# Reading a minibinder's interface with methylmalonyl-CoA mutase

The target was a sequence from the large subunit of a bacterial methylmalonyl-CoA mutase, a vitamin B12-dependent enzyme. Its binding site combined a largely hydrophobic helical face, a neighbouring loop bearing a tyrosine, and a cluster of loops mixing polar and nonpolar groups.

Target sequence: MERALAELRAAAQEGRNVMPASIACAKAGVTTGEWAQVLREVYGEYRAPTGLAEAHAALPEDVFEPVRRRVEEASRILRRRLKILVGKPGLDGHSNGAEQIAVAARDSSMEVVYEGIRLSPARIANTALEEGVHLVGLSILSGSHLPLVREVLERMRALGIGDVPVVVGGIVPPQDAERLRAMGVAAVYTPKDYRIHEIMSELVDIVLAAHARAA

Starting minibinder, 94 residues: SDLEELLEAFYEDARETVDYMIEEAGYTPEWVRERASYVAYEILMDNGYDVSEYFTPGYLGYLDVDWDSMDEETRELVEMAYAIVYNRAQQAEQ

All structures and outcomes here were computed, so each verdict reflects a prediction about the interface rather than a measured affinity. Each design was made from, and compared with, the best one so far, called the baseline.

## Helix 1 and its partners across the interface

The first design combined L3A and L63F. Binder Leu3 had nestled among target Ala26, Val30, Thr31, Thr32 and Trp35, while Leu63 touched target Asn96 and hydrogen-bonded through its backbone to Tyr46. Predicted affinity was far lower, and the binder could not be placed reliably. Alanine may have left a hydrophobic patch uncovered, although the larger Phe63 could also have been responsible.

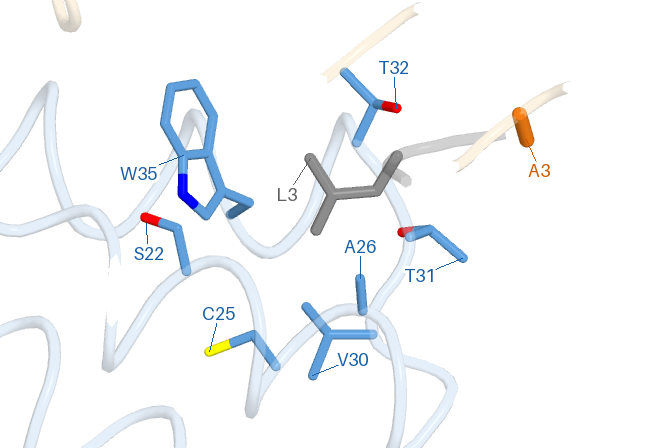
L3A overlaid on the earlier pose near target Ala26, Val30 and Trp35, with the old side chain gray, the new one orange and target residues blue. The close-ups each come from a single predicted structure, whose polar contacts are dashed; only those that persist from model to model count as bonds in the text.

Next came Y20F and Y59R. Binder Tyr20 had rested against target Ser142, Ile171 and Pro173 and hydrogen-bonded to the Gly143 backbone; Tyr59 lay against target Leu52. The pair was predicted to be damaging, and no dependable pose emerged. Losing the hydroxyl at position 20 or bringing a charge beside a leucine could each have contributed.

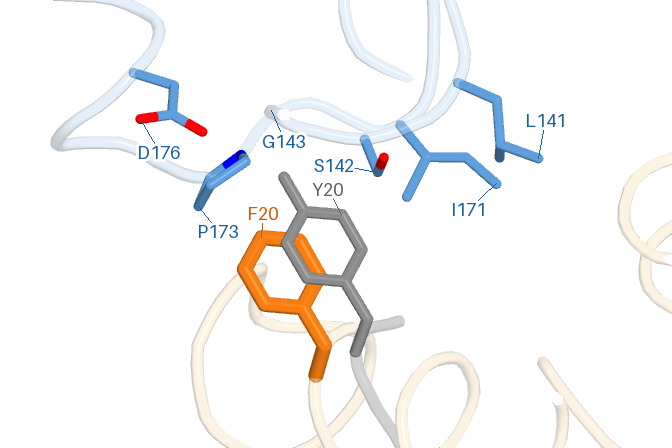
Y20F beside target Ser142, Gly143, Ile171 and Pro173.

Y62S, L63D and E79K were tried together. Binder Tyr62 had covered target Pro49 and Leu52, Leu63 met target Tyr46 and Asn96, and Glu79 formed a salt bridge with target Arg40 while lying near Glu45. Predicted affinity fell sharply, leaving the binding geometry uncertain. Stripping hydrophobic surface from the binder's second strand was one plausible cause, and pointing lysine toward Arg40 another.

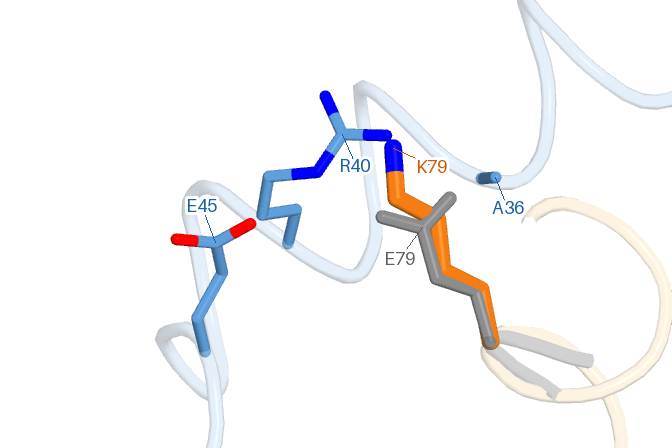
E79K overlaid on the earlier pose, with target Ala36, Arg40 and Glu45.

Another design carried Y27N, R75K and E76G. Binder Tyr27 had contacted target Pro191 and Lys192, Arg75 paired with target Glu45 near the like-charged Arg40, and Glu76 touched target Thr32 and Gly33. Predicted affinity was essentially unchanged, so the start remained the baseline. Asn27 and Lys75 found no lasting partners, and Gly76 only grazed Thr32. The pose shifted, bringing binder Glu4 and Glu8 against target Ile23, which may have offset the losses.

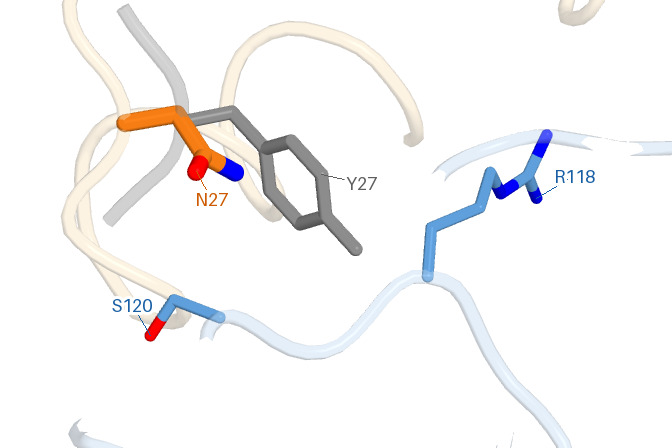
Y27N with the old binder overlaid on the new pose, near target Arg118 and Ser120.

L3R, E24S and Y86L followed. Binder Leu3 had occupied the patch around target Val30 and Trp35, Glu24 brushed target Pro173 and Pro174, and Tyr86 leaned on target Tyr43. This combination was predicted to be severely damaging and gave no trustworthy pose. Burying arginine in a leucine's place would probably be costly, though the loss of the ring at position 86 could not be separated from it.

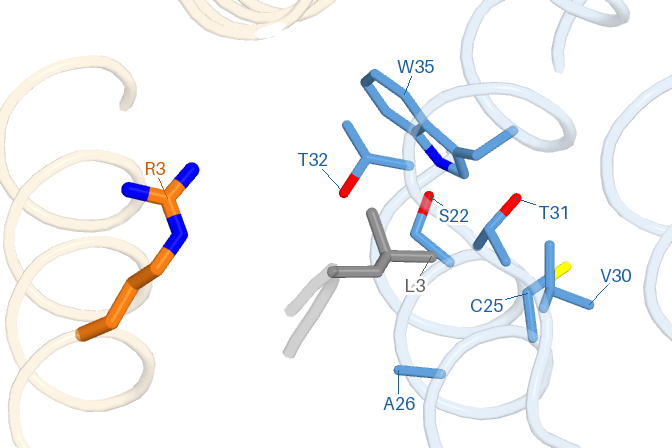
L3R overlaid on the earlier pose among target Ala26, Val30, Thr32 and Trp35.

## Helix 3 and the flanking contacts

M21L, E79Y and Q94V came as a set. Binder Met21 had touched target Ile171, Glu79 sat between target Arg40 and Glu45, and Gln94 met target Gly15 and hydrogen-bonded to the Glu14 backbone. Predicted affinity was higher, and all three mutations entered the baseline. Tyr79 lay along target Ala36, Leu39, Arg40 and Glu45, hydrogen-bonding to the backbones of Leu39, Arg40 and Gly44. Leu21 and Val94 made no persistent contacts. The tyrosine may have helped by adding buried surface and removing repulsion from Glu45, but it was never tested alone.

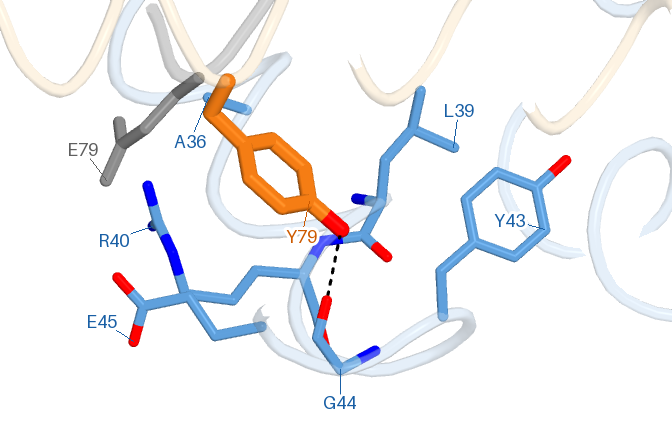
E79Y among target Ala36, Leu39, Arg40, Gly44 and Glu45.

On that baseline, A25W and A83L enlarged two binder alanines. Ala25 had adjoined target Pro173, and Ala83 sat against target Trp35, Leu39 and Tyr43. The result was a much lower predicted affinity, without a reliable placement. One or both sites probably lacked room, since even a hydrophobic side chain can push closely fitted surfaces apart.

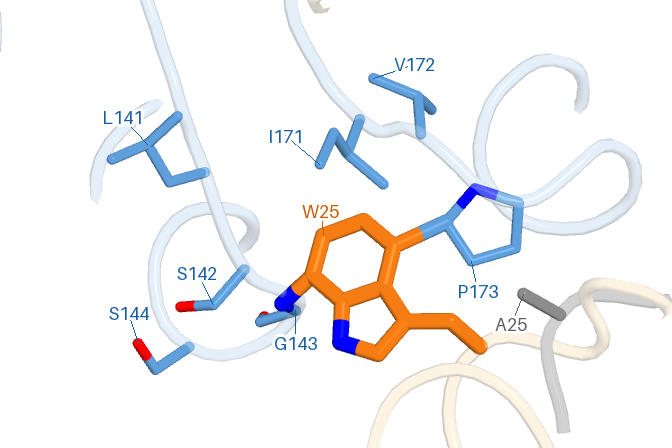
A25W near target Ser142, Ile171 and Pro173.

The next mutations were T17I, G58I and the reversion V94Q. None of the outgoing binder residues had held a steady contact with the target. Together they were predicted to be advantageous and were carried forward. Ile17 reached target Leu141, Ile58 skimmed target Ala48 and His56, and Gln94 regained target Gly15 and its hydrogen bond to the Glu14 backbone. Added hydrophobic contact and the restored polar anchor could both have helped.

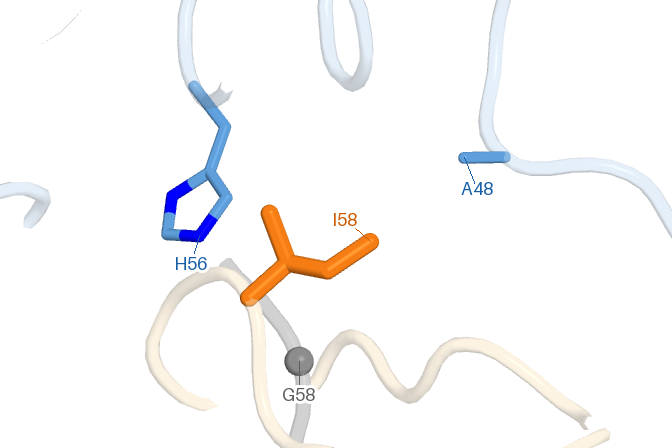
G58I beside target Ala48 and His56.

## Helix 2, the target loops and the rim

E42Q was paired with W67K. Binder Glu42 had formed a salt bridge with target Lys88, touched Ser95 and Leu141, and hydrogen-bonded to the Asn96 backbone. Binder Trp67 had met target Glu45 and bonded to the Tyr46 backbone. The pair was predicted to be tolerated, but was not kept. In a shifted pose, Gln42 had no stable partner and Lys67 only brushed Glu45 and Tyr46. The contacts did not explain why these losses cost so little.

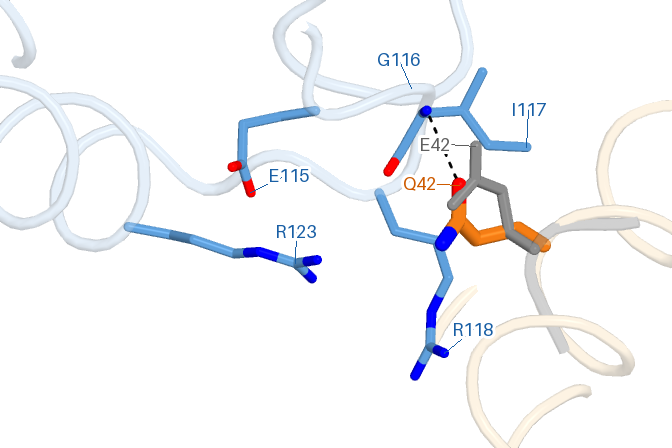
E42Q with the old binder overlaid on the new pose, near target Glu115, Arg118 and Arg123.

L3H, D46T and E76Y changed a residue in each binder helix. Leu3 had contacted target Ala26 and Thr32, Asp46 hydrogen-bonded to the target His94 backbone, and Glu76 adjoined target Thr32 and Gly33. Predicted affinity dropped steeply. Yet His3 and Tyr76 kept the same neighbours, and Thr46 moved its hydrogen bond to the target Gly93 backbone, so the contacts explained little. A polar ring at position 3 or extra bulk at 76 may have fitted poorly.

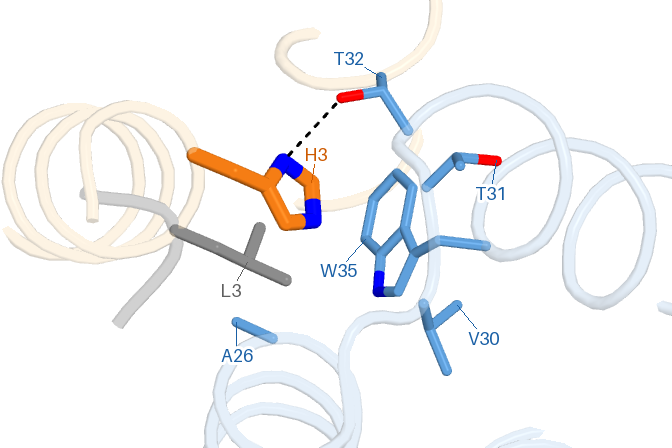
L3H among target Ala26, Val30, Thr32 and Trp35.

E42Y, D46N and Q91M were then combined. Binder Glu42 and Asp46 had engaged target Lys88, Leu141 and the His94 loop, while Gln91 rested on target Arg16 and Asn17. Predicted affinity stayed about level, and the baseline stood. As the pose moved, Tyr42 settled against His94 and Leu141, Asn46 disengaged, and Met91 kept the glutamine's partners. Aromatic packing may have substituted for the lost polar interactions.

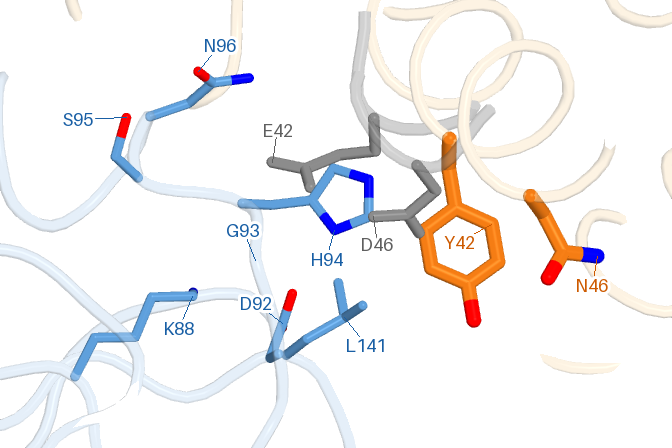
E42Y and D46N near target Lys88, His94, Asn96 and Leu141.

The reversion L21M came with D64E. In this baseline binder Leu21 touched target Ile171, and Asp64 made only glancing contact with target Tyr46. Predicted affinity rose, making this design the new baseline. Met21 still met Ile171, and Glu64 just reached target His56. Elsewhere, binder Tyr27 gained a hydrogen bond to the target Pro191 backbone, Trp31 met target Lys192, and Arg35 formed a salt bridge with target Asp193. The benefit may therefore have been indirect, through better seating against that loop.

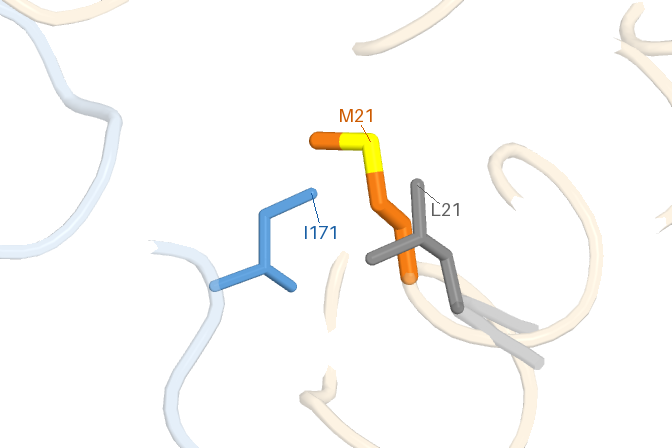
L21M beside target Ile171.

L7S and E76F both faced the target's helical surface. Binder Leu7 had been tucked against target Met19, Ser22 and Trp35, and Glu76 touched target Gly33. The design was predicted to be highly damaging, and its pose could not be established. Serine would give up much of the leucine's hydrophobic packing. An aromatic at position 76 was also suspect, having now accompanied two large losses.

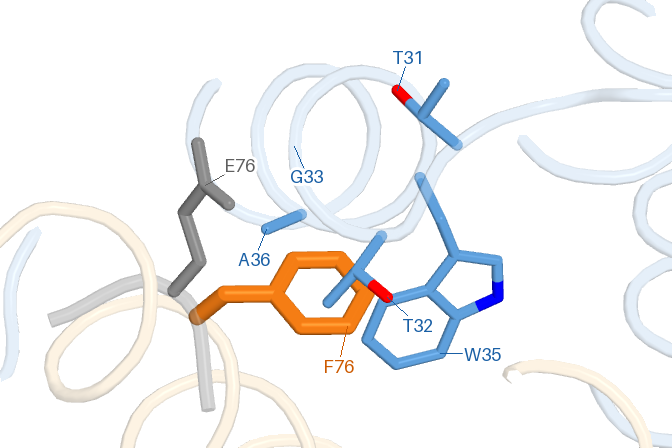
E76F overlaid on the earlier pose near target Thr32, Gly33 and Ala36.

W31Y and E34M lay within binder helix 2. Trp31 had covered target Pro191 and Lys192, while Glu34 grazed target Arg47 and Pro49. Predicted affinity was lower. Met34 made a backbone hydrogen bond to target Tyr46, but Tyr31 scarcely reached Pro191, and binder Tyr27 lost its bond to that proline's backbone. The smaller ring may have loosened this corner of the interface.

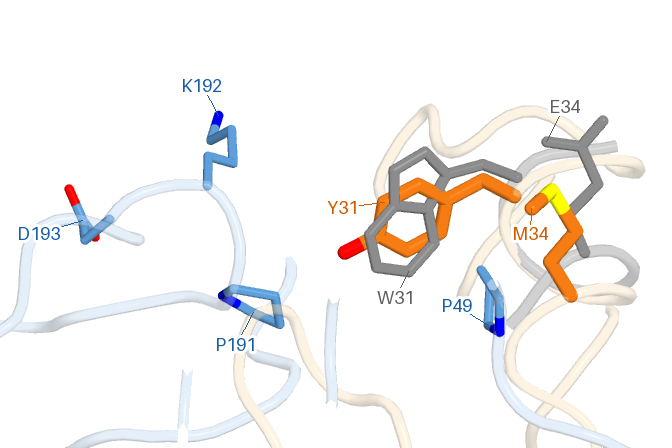
W31Y and E34M with target Pro49, Pro191, Lys192 and Asp193.

E24M, Y38I and Q91Y made up another design. Binder Glu24 had lightly touched target Pro173, and Gln91 lay on target Arg16 and Asn17. Binder Tyr38 had contacted target Ile171 and Pro191, with a backbone hydrogen bond to Asn96. The set was predicted to be damaging. Met24 and Tyr91 kept their predecessors' contacts, whereas Ile38 lost its hold on the target and binder Tyr27 left Pro191. Isoleucine was plausibly too short to replace the ring.

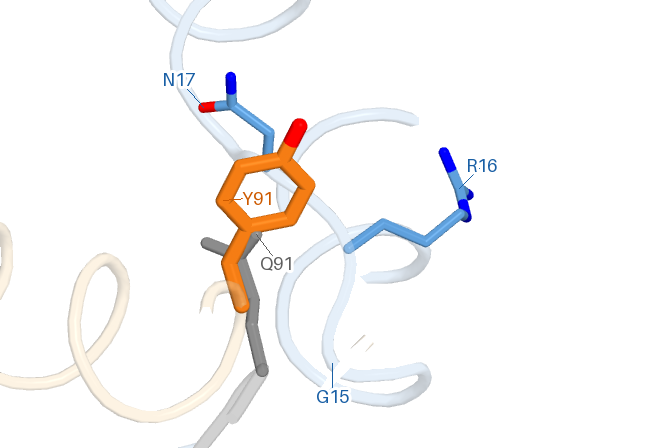
Q91Y beside target Gly15, Arg16 and Asn17.

A36L, D46N and V65A were introduced together. Binder Ala36 had lacked a regular partner, Asp46 hydrogen-bonded to both the backbone and side chain of target His94, and Val65 touched target Tyr46. Predicted affinity hardly moved, and the baseline was retained. Asn46 stayed against His94 without those bonds. Leu36 picked up Tyr46 as Ala65 released it, suggesting that one hydrophobic contact compensated for another.

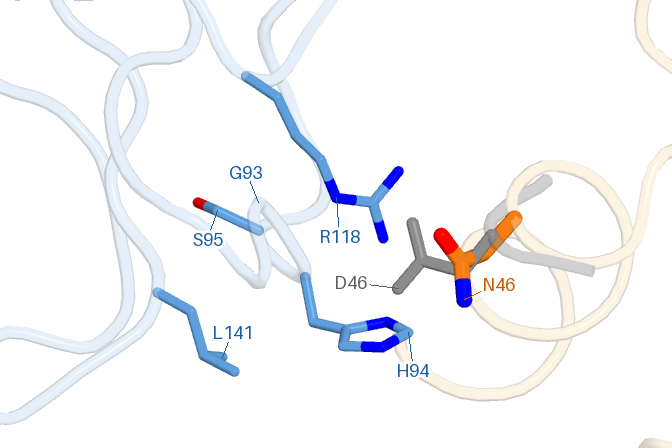
D46N near target Gly93, His94 and Ser95.

E76N and Q91V altered binder helix 3, where Glu76 had met target Gly33 and Gln91 target Arg16 and Asn17. The pair was predicted to be tolerated, without displacing the baseline. Asn76 touched target Gly33 and Ala36 and hydrogen-bonded to Arg40, while Val91 kept only Asn17. Modest gains and losses may have cancelled.

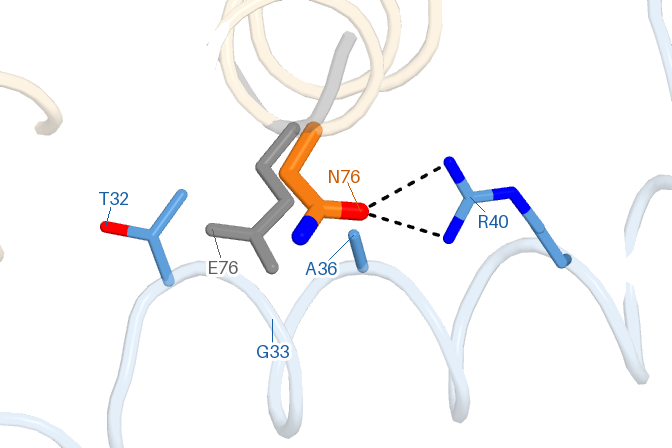
E76N among target Thr32, Gly33, Ala36 and Arg40.

## The interface as a whole

The best design overall was the baseline established by L21M and D64E, with a predicted affinity far higher than the start's. Because positions 21 and 94 had reverted, its net mutations were T17I, G58I, D64E and E79Y.

Final sequence: SDLEELLEAFYEDAREIVDYMIEEAGYTPEWVRERASYVAYEILMDNGYDVSEYFTPIYLGYLEVDWDSMDEETRELVYMAYAIVYNRAQQAEQ

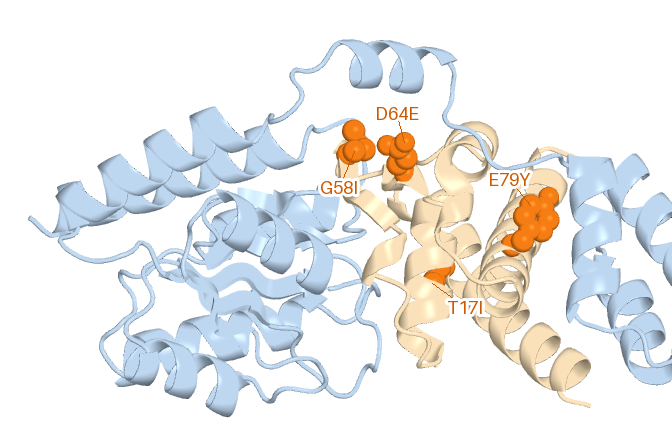
The final complex, with the target pale blue, the binder pale orange and side chains that differ from the start as orange spheres.

Mutations always came in groups, so preferences at single positions remain inferences. Against the helical face around target Trp35, the predictions favored leucines at binder positions 3 and 7 and a small residue at 83, alongside Met80 and Ile84. They also favored binder Tyr79, which combined packing with hydrogen bonds to the target backbone. Binder Asn87, never varied, supplied further backbone bonds nearby.

Across the loops, the favored binder placed hydrophobic Ile17 against target Leu141, and Met21 and the aromatic Tyr20, Trp31 and Tyr38 against the surface around target Ile171 and Pro191. Its segment from Ile58 to Leu63 offered mostly nonpolar side chains and, in the final model, backbone hydrogen bonds to target Lys192, Tyr194 and Ile196. Binder positions 42, 46 and 91 accepted some variation.

The predictions argued against shrinking the helix 1 leucines or making them polar, adding bulk at binder positions 25 and 83 together, placing aromatics at 76, charging positions 59 or 63, and trimming the rings at 31 and 38.